# Swapping residues in a nanobody against a proteasome-associated ATPase

The nanobody covers a patch of strands and neighbouring loops on a proteasome-associated ATPase from teleost fish, possibly a single domain of it. The strands offer several hydrophobic side chains, while the loops are rich in charged ones. Every structure and every verdict on binding here comes from computation rather than measurement.

Target: MAAVMHNFKPYPSDRDVGDRSGKSLGRGLLEKWPALRMESQVCAEFHRITNVNLRNQFFSELDRHTLRLIALYRQKAARTGKVSEALREILRICDLQEVQDVHMKRNAALRALPLYLREEEPQFFKSWSAEEMDRPDITNTPVAIVSMVTEGTPSQVDLSPASTAILVEGGFVISNIPSMADSFALLFGLMYVLHLDYPKKLINTFTFIQKVLMGLDDGKPLKPCQLNLKNDLLLRE

Starting nanobody: QLQLVESGGGLVQAGGSMRLSCAASRNIIEDTIGWHRQAPGKQRELVAKIRGTRAKYADSVKGRFTISRDNTKNTVYLQMNSLKVEDTAVYYCAAVSIKEFDQYWGQGTQVTVSS

Here is the predicted structure of the unmutated complex.
């Protein structure tokens, strides 16, 4: 491996990068280098840092595991409790769609993943209805994915938004993204490009994506919940 | 950035008609455009909105007001018929841009309906 690759610093670290109370050094970089608001430039910089094709790796690994992830979600959704109820709602919305859309499956897999890992940050997945003229409250949000919904109220999970955007440190940094899954992949890339902290309440979700889907090792072992899920994904019954 | 300029307001007799225009500084075909109004001492309220070909109206104006658009002129219209004194307000054009994830407002135009 080239010296560049072994010098890659594992991301994230609560102690190393960003300020969880507000602004981080990352969004200031976008003001100096506004080209990093372009999807292609984020992907190019991510590749320079990691030697990994962001979109190809993220989606090939997500797609490889999506059916098994959904099966695991259904098993847990059959139980009782708040996590099971939340999983049932996402699965219900996914099952109501007759047309099989790859974005729908990807979105369901990603949307339910934090719940499966017993993590919850309600401010991370935000919705803005195109029918309502007031934008959502973004003032206390270090990172989020905002979905633009064009029909109905945003009172429930929308797995097929009209477009999405990435919110960093109270500001929209990339918009007009075609799906929530595309935004998630780009936000993961931005975590590396801008040296952002993973959301504190989603640490296990993001480190699972980092280590299991993206193959980006940080020298630390998987936590038990992540290891259990990795092992469950490898079962071929 | 999207700019919106309203025109067409003024004084009209009850029972009369008036057409408001909202000229946009760029193509708005993919945006949601709405007309709001604010009467003195009252909260601003949505009157009508249009996205694509789908229009929706507040109950208080259904059957009397029609929202429409001319995409070649980047303009949205509010045709107001059978006007009532209660329709007296400042009327604002507003837009929600799906691509820009932002909202935009015009300066407003006064509509006064006299009895």
């Amino acid at each position: 491996m080239a010296a560049v690759m072994h010098n890659f610093k594992p991301y994230p670290s609560d102690r190393d990068v960003g300020d969880r109370s507000g602004k981080s050094l990352g969004r200031g970089l976008l003001e100096k280098w506004p080209a990093l608001r372009m999807e292609s430039q984020v992907c190019a910089e991510f590749h320079r840092i990691t030697n990994v094709n962001l979109r190809n790796q993220f989606f090939s690994e997500l797609d490889r595991h999506t059916l098994r992830l959904i099966a695991l979600y259904r098993q847990k959704a059959a139980r009782t409790g708040k996590v099971s109820e939340a999983l049932r709602e996402i699965l219900r919305i996914c099952d109501l769609q007759e047309v099989q859309d790859v974005h729908m499956k990807r979105n369901a897999a990603l949307r339910a993943l934090p719940l499966y890992l017993r993590e919850e940050e309600p401010q991370f997945f935000k919705s803005w209805s195109a029918e309502e003229m007031d934008r959502p409250d973004i003032t206390n949000t270090p990172v989020a994915i905002v979905s633009m919904v064009t029909e109905g109220t945003p009172s429930q999970v929308d797995l097929s938004p009209a477009s999405t955007a990435i919110l960093v440190e109270g500001g929209f940094v990339i918009s007009n993204i075609p799906s929530m899954a595309d935004s998630f992949a780009l936000l993961f890339g931005l975590m590396y490009v801008l040296h952002l902290d993973y959301p504190k309440k989603l640490i296990n979700t993001f480190t699972f994506i980092q280590k299991v889907l993206m193959g980006l090792d940080d020298g630390k072992p998987l936590k038990p919940c992540q290891l259990n899920l990795k092992n469950d994904l490898l079962l071929r019954e | 950035q999207l700019q919106l300029v309203e025109s067409g307001g003024g004084l009209v007799q009850a029972g009369g008609s008036m057409r408001l225009s909202c000229a946009a500084s760029r193509n708005i075909i993919e945006d949601t455009i709405g007309w709001h109004r604010q009467a003195p001492g009252k909260q601003r309220e949505l009157v009508a909105k249009i996205r694509g070909t789908r229009a929706k109206y507040a109950d208080s104006v259904k059957g009397r007001f029609t929202i429409s658009r001319d995409n070649t002129k980047n303009t949205v219209y509010l045709q107001m018929n059978s006007l009532k004194v209660e329709d007296t307000a400042v009327y604002y054009c507003a837009a929600v841009s799906i691509k820009e994830f932002d909202q935009y407002w015009g300066q407003g135009t006064q509509v006064t309906v006299s009895s």

Numbering runs sequentially along each chain, without an antibody scheme. Initially, binder Phe101, in the third binding loop (CDR3), lies among target strand residues including Trp128, Val146, Met148 and Phe172. In CDR2, binder Lys49 and Arg54 form salt bridges with target Glu131. Each step is compared with the baseline, the best design so far.

## Step 1: p.Val96Thr and p.Phe101Val

The short version for p.Val96Thr with p.Phe101Val: likely no change in binding. Binder Thr96 keeps target Trp128 but loses Met133 and Met148, and the smaller Val101 no longer reaches target Trp128, Phe172 or Ser175. A new backbone hydrogen bond between binder Lys99 and target Asn176 may offset the lost packing. Neither swap is kept.

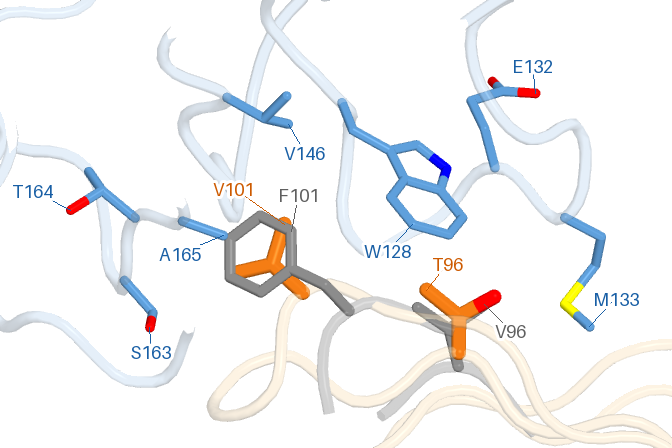
The swaps p.Phe101Val and p.Val96Thr, with old side chains gray, new ones orange and target residues, including Trp128, Met133 and Val146, blue. In every panel, a dashed line is a polar contact in that particular model; a bond that most other predictions lack is treated as absent in the text.

## Step 2: p.Gly52Arg and p.Glu100Asp

Following p.Gly52Arg and p.Glu100Asp, the complex shows essentially unchanged predicted binding. Binder position 52 has no consistent partner before or after, and either acid at 100 only grazes target Ser175. Binder Ile98 loses its backbone hydrogen bond to target Ser163 without evident cost. The baseline stays.

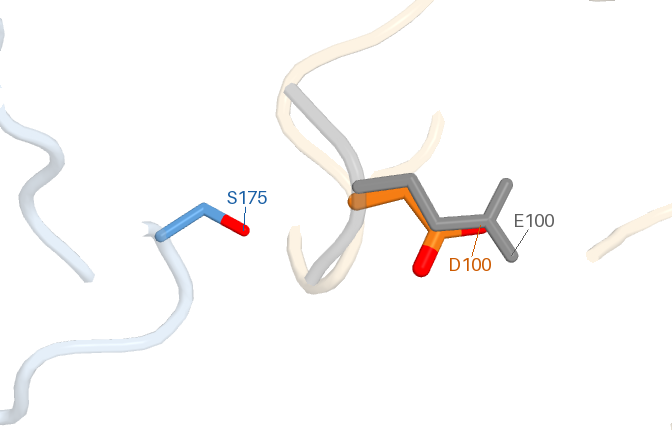
The swap p.Glu100Asp beside target Ser175.

## Step 3: p.Ala95Val and p.Ser97Asp

Under p.Ala95Val and p.Ser97Asp, predicted binding is better. These CDR3 positions still only brush target Met133 and Met148, respectively, so the effect may come through loop shape. Binder Lys99 gains a backbone hydrogen bond with target Asn176, and binder Glu100 bonds to target Ser175, although binder Asp102 loses its salt bridge with target Arg135. Both swaps enter the baseline.

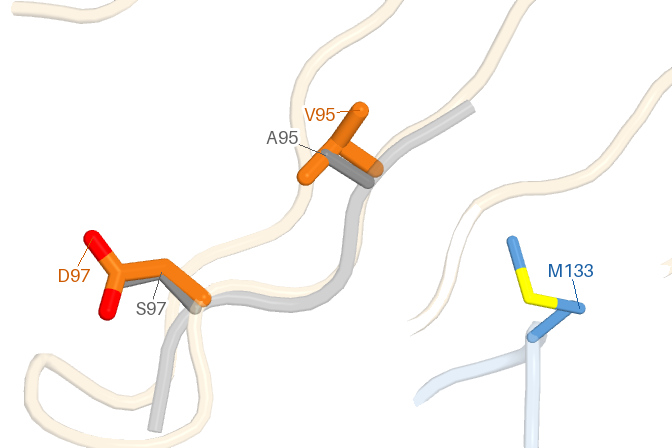
The swaps p.Ser97Asp and p.Ala95Val with target Met133.

## Step 4: p.Ile29Ala and p.Phe101His

The short version for p.Ile29Ala with p.Phe101His: likely worse binding. The variant cannot be placed reliably on the target. Binder Ile29, in CDR1, has no stable contact in the baseline, so the likelier cause is putting polar histidine into Phe101's hydrophobic site. Both swaps are dropped.

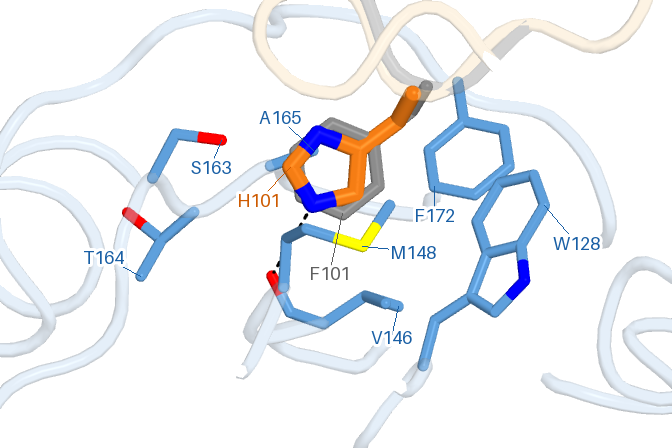
The swap p.Phe101His with target Trp128, Val146, Met148 and Phe172.

## Step 5: p.Ile33Met and p.Gln103Asn

Following p.Ile33Met and p.Gln103Asn, computed binding is about the same. Binder residue 33 skims target Met133 either way. The shorter Asn103 preserves the hydrogen bond to that methionine's backbone and also meets target Trp128. Salt bridges appear with target Glu131, Asp134 and Arg135, while binder Thr32 leaves Met133. The extra contacts bring no net gain, and the baseline stands.

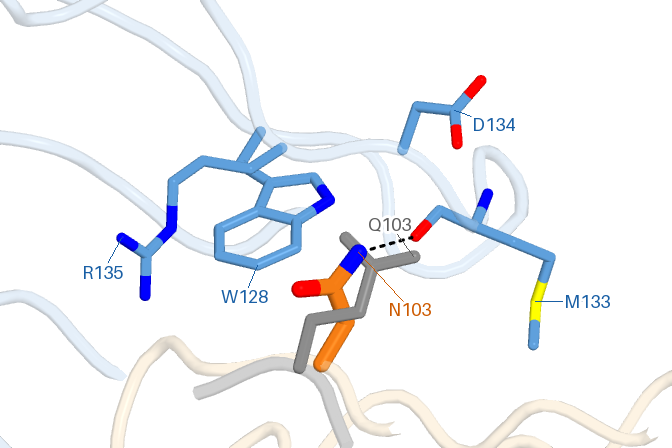
The swap p.Gln103Asn near target Trp128, Met133, Asp134 and Arg135.

## Step 6: p.Arg51Lys, p.Asp97Phe and p.Lys99Asp

Under p.Arg51Lys, p.Asp97Phe and p.Lys99Asp, predicted binding is far worse, with no dependable bound structure. In the baseline, binder Arg51 rests against target Thr150, and binder Lys99 pairs backbones with target Asn176. A bulky ring at 97 and a reversed charge at 99 could disturb that pairing, but the three effects cannot be separated. None is kept.

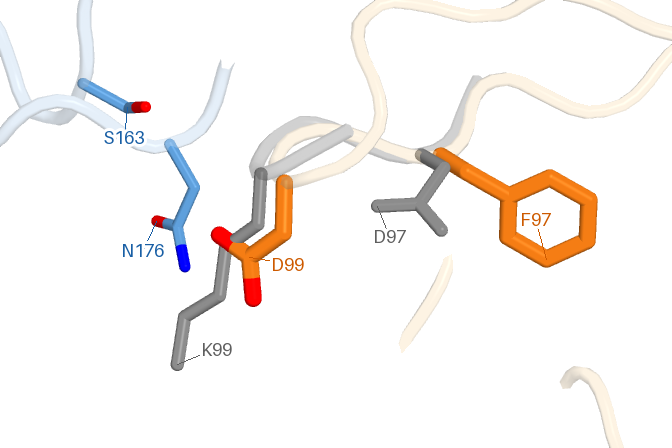
The swaps p.Lys99Asp and p.Asp97Phe with target Ser163 and Asn176.

## Step 7: p.Ile98Tyr and p.Phe101Thr

The short version for p.Ile98Tyr with p.Phe101Thr: likely much worse binding. The variant's position is uncertain. In the baseline, binder Ile98 and Phe101 both cover target Met148. Tyrosine may crowd that spot, while small, polar threonine probably covers the strands poorly. The baseline is unchanged.

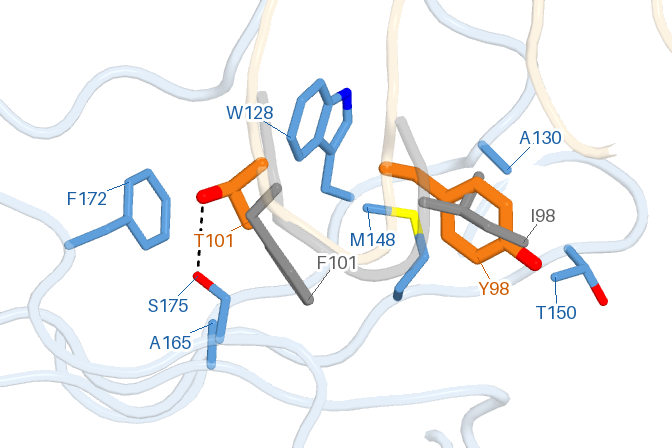
The swaps p.Phe101Thr and p.Ile98Tyr with target Trp128, Met148, Thr150 and Phe172.

## Step 8: p.Val96Trp and p.Asp102Glu

Following p.Val96Trp and p.Asp102Glu, the modelled complex shows improved binding. Binder Trp96 retains target Trp128 and Met133 and extends to Met148. Binder Glu102, one carbon longer than aspartate, turns a glancing contact with target Arg135 into a salt bridge. Broader hydrophobic coverage and better charge pairing could each contribute, and both swaps are carried forward.

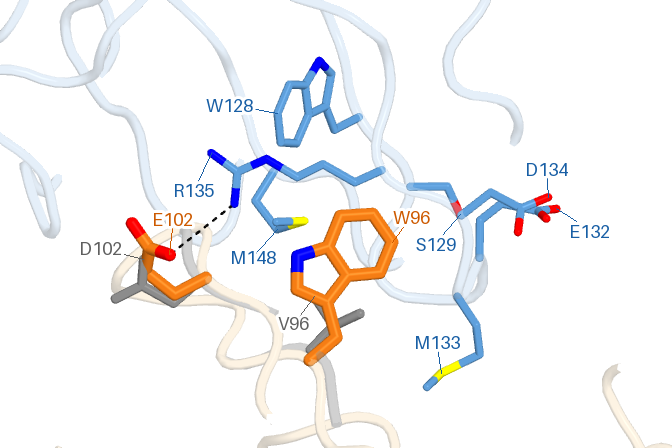
The swaps p.Val96Trp and p.Asp102Glu with target Trp128, Met133, Arg135 and Met148.

## Step 9: p.Arg51Met, p.Ala94Trp and p.Phe101Met

Under p.Arg51Met, p.Ala94Trp and p.Phe101Met, binding is expected to be far worse, and no trustworthy arrangement emerges. The binder gives up an arginine touching target Ala130, Glu131 and Thr150, and adds bulk near target Met133. Methionine at 101 remains hydrophobic but may be a poor substitute for a flat ring. All are discarded.

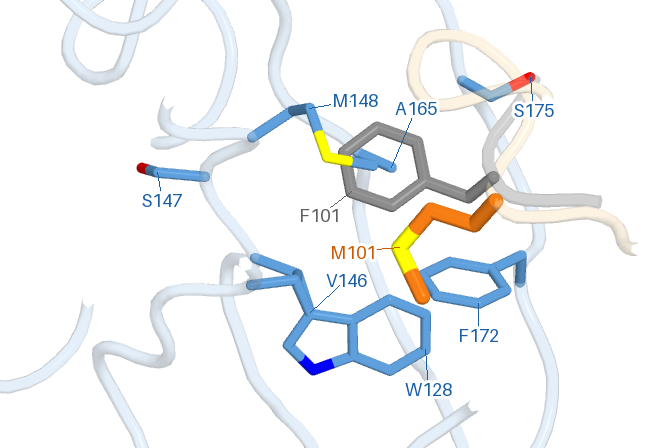
The swap p.Phe101Met, laid onto the earlier design's pose, among target Trp128, Val146, Met148 and Phe172.

## Step 10: p.Lys49His, p.Trp96Leu and p.Phe101Arg

The short version for p.Lys49His, p.Trp96Leu and p.Phe101Arg: likely far worse binding. Without a reliable structure, the old contacts are the only guide. Histidine may miss binder Lys49's hydrogen bond to the target Glu131 backbone, leucine offers less surface than tryptophan, and arginine would bring charge onto hydrophobic strands. The baseline holds.

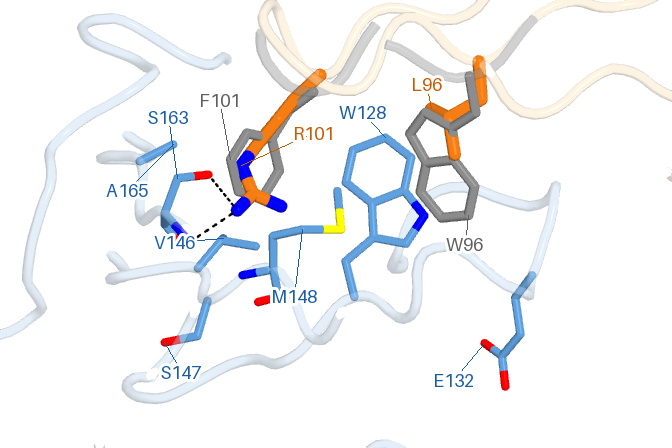
The swaps p.Phe101Arg and p.Trp96Leu with target Trp128, Val146 and Met148.

## Step 11: p.Gly34Ser and p.Phe101Val

Following p.Gly34Ser and p.Phe101Val, predicted binding is severely impaired, and the binder has no clear placement. Valine at 101 is tolerated in step 1, so losing the ring is not a sufficient explanation. Serine at binder position 34, near target Met133, may interfere, or the altered CDR3 may now depend more on phenylalanine. Neither swap survives.

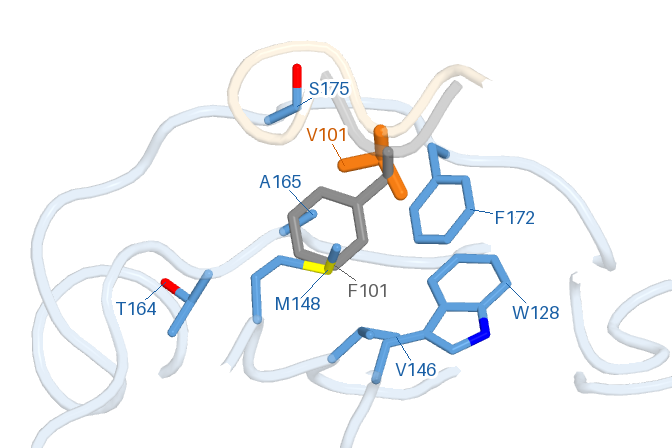
The swap p.Phe101Val with target Trp128, Val146, Met148 and Phe172.

## Step 12: p.Thr32Ser, p.Arg54Glu and p.Val95Ile

Under p.Thr32Ser, p.Arg54Glu and p.Val95Ile, computed binding is worse. Binder Glu54 puts a negative charge beside target Glu131, plausibly replacing a salt bridge with repulsion. Binder Ser32 keeps its hydrogen bond to the target Ala130 backbone but, lacking threonine's methyl, loses Met133. Binder residue 95 makes no lasting contact either way. The swaps are set aside.

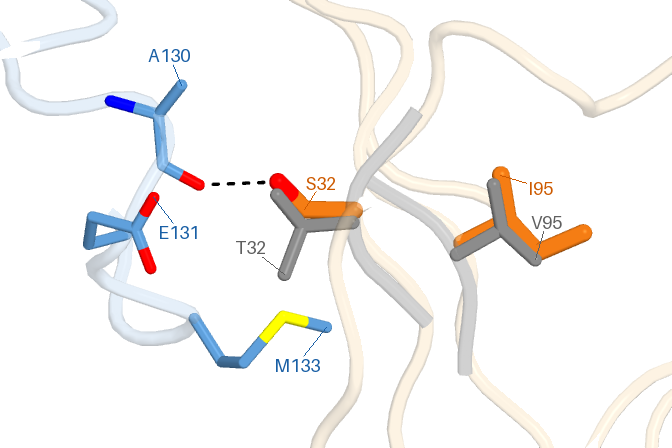
The swaps p.Thr32Ser and p.Val95Ile with target Ala130, Glu131 and Met133.

## Step 13: p.Arg51Asn and p.Glu100His

The short version for p.Arg51Asn with p.Glu100His: likely worse binding. The shorter binder Asn51 loses target Ala130, Glu131 and Thr150, and binder His100 lacks the hydrogen bond to target Ser175. A new salt bridge from binder Arg54 to target Glu151 apparently cannot compensate. The baseline remains.

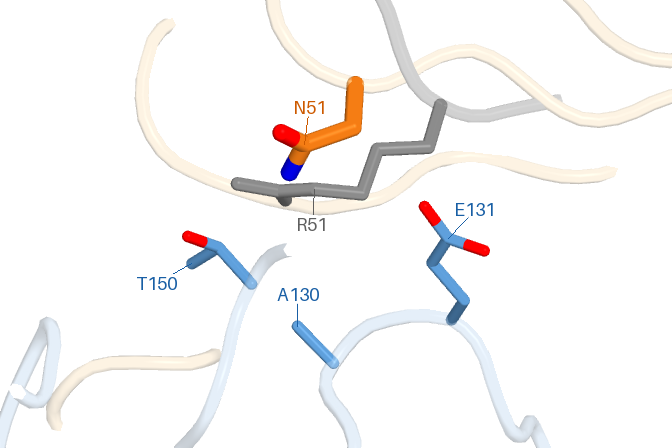
The swap p.Arg51Asn with target Ala130, Glu131 and Thr150.

## Step 14: p.Ile28Thr, p.Gly34Arg and p.Lys56Gly

Following p.Ile28Thr, p.Gly34Arg and p.Lys56Gly, the complex shows improved predicted binding. Where glycine hardly reaches the target, binder Arg34 in CDR1 lies along target Glu131 and Met133 and hydrogen-bonds to the Glu132 backbone. Binder Thr32 and Lys49 lose their own bonds to that loop's backbone. Positions 28 and 56 have no steady partners, making arginine the plausible, though untested, contributor. All three swaps are kept.

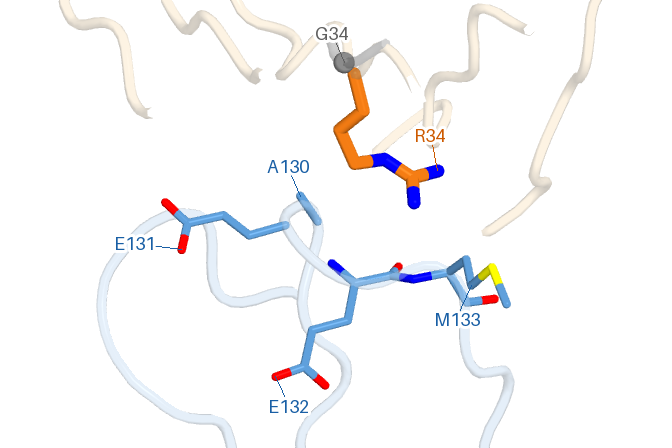
The swap p.Gly34Arg, with the old binder laid onto the new pose, beside target Ala130, Glu131, Glu132 and Met133.

## The resulting design

The step 14 design is the best overall, with far better predicted binding than the start. It carries p.Ile28Thr, p.Gly34Arg, p.Lys56Gly, p.Ala95Val, p.Val96Trp, p.Ser97Asp and p.Asp102Glu.

Final nanobody: QLQLVESGGGLVQAGGSMRLSCAASRNTIEDTIRWHRQAPGKQRELVAKIRGTRAGYADSVKGRFTISRDNTKNTVYLQMNSLKVEDTAVYYCAVWDIKEFEQYWGQGTQVTVSS

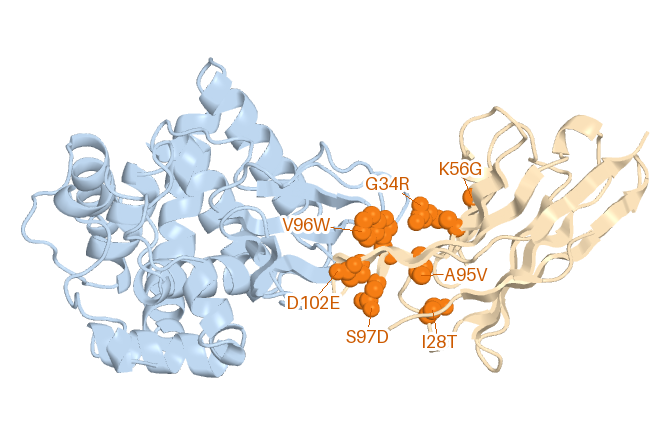
The final complex, with the target pale blue, the binder pale orange and side chains that differ from the start as orange spheres.

## What this target wants

The predictions favor large hydrophobic side chains, binder Trp96, Ile98 and Phe101, over the target strands around Trp128 and Met148. Beside them, they favor hydrogen bonds from the binder's Lys99 backbone and Glu100 to target Asn176 and Ser175. The target's acidic loops suit long, positive side chains: binder Arg34 and Lys49 near Glu131, and Arg51 and Arg54, which finally pair with Glu151. Target Met133 is surrounded by binder Arg34, Gln103 and the framework residues His36, Arg44 and Trp105.

The predictions disfavor designs with an acid at binder position 54, a replacement for Arg51 or, in all but one case, a replacement for Phe101. Because every step combines swaps, these preferences remain inferences.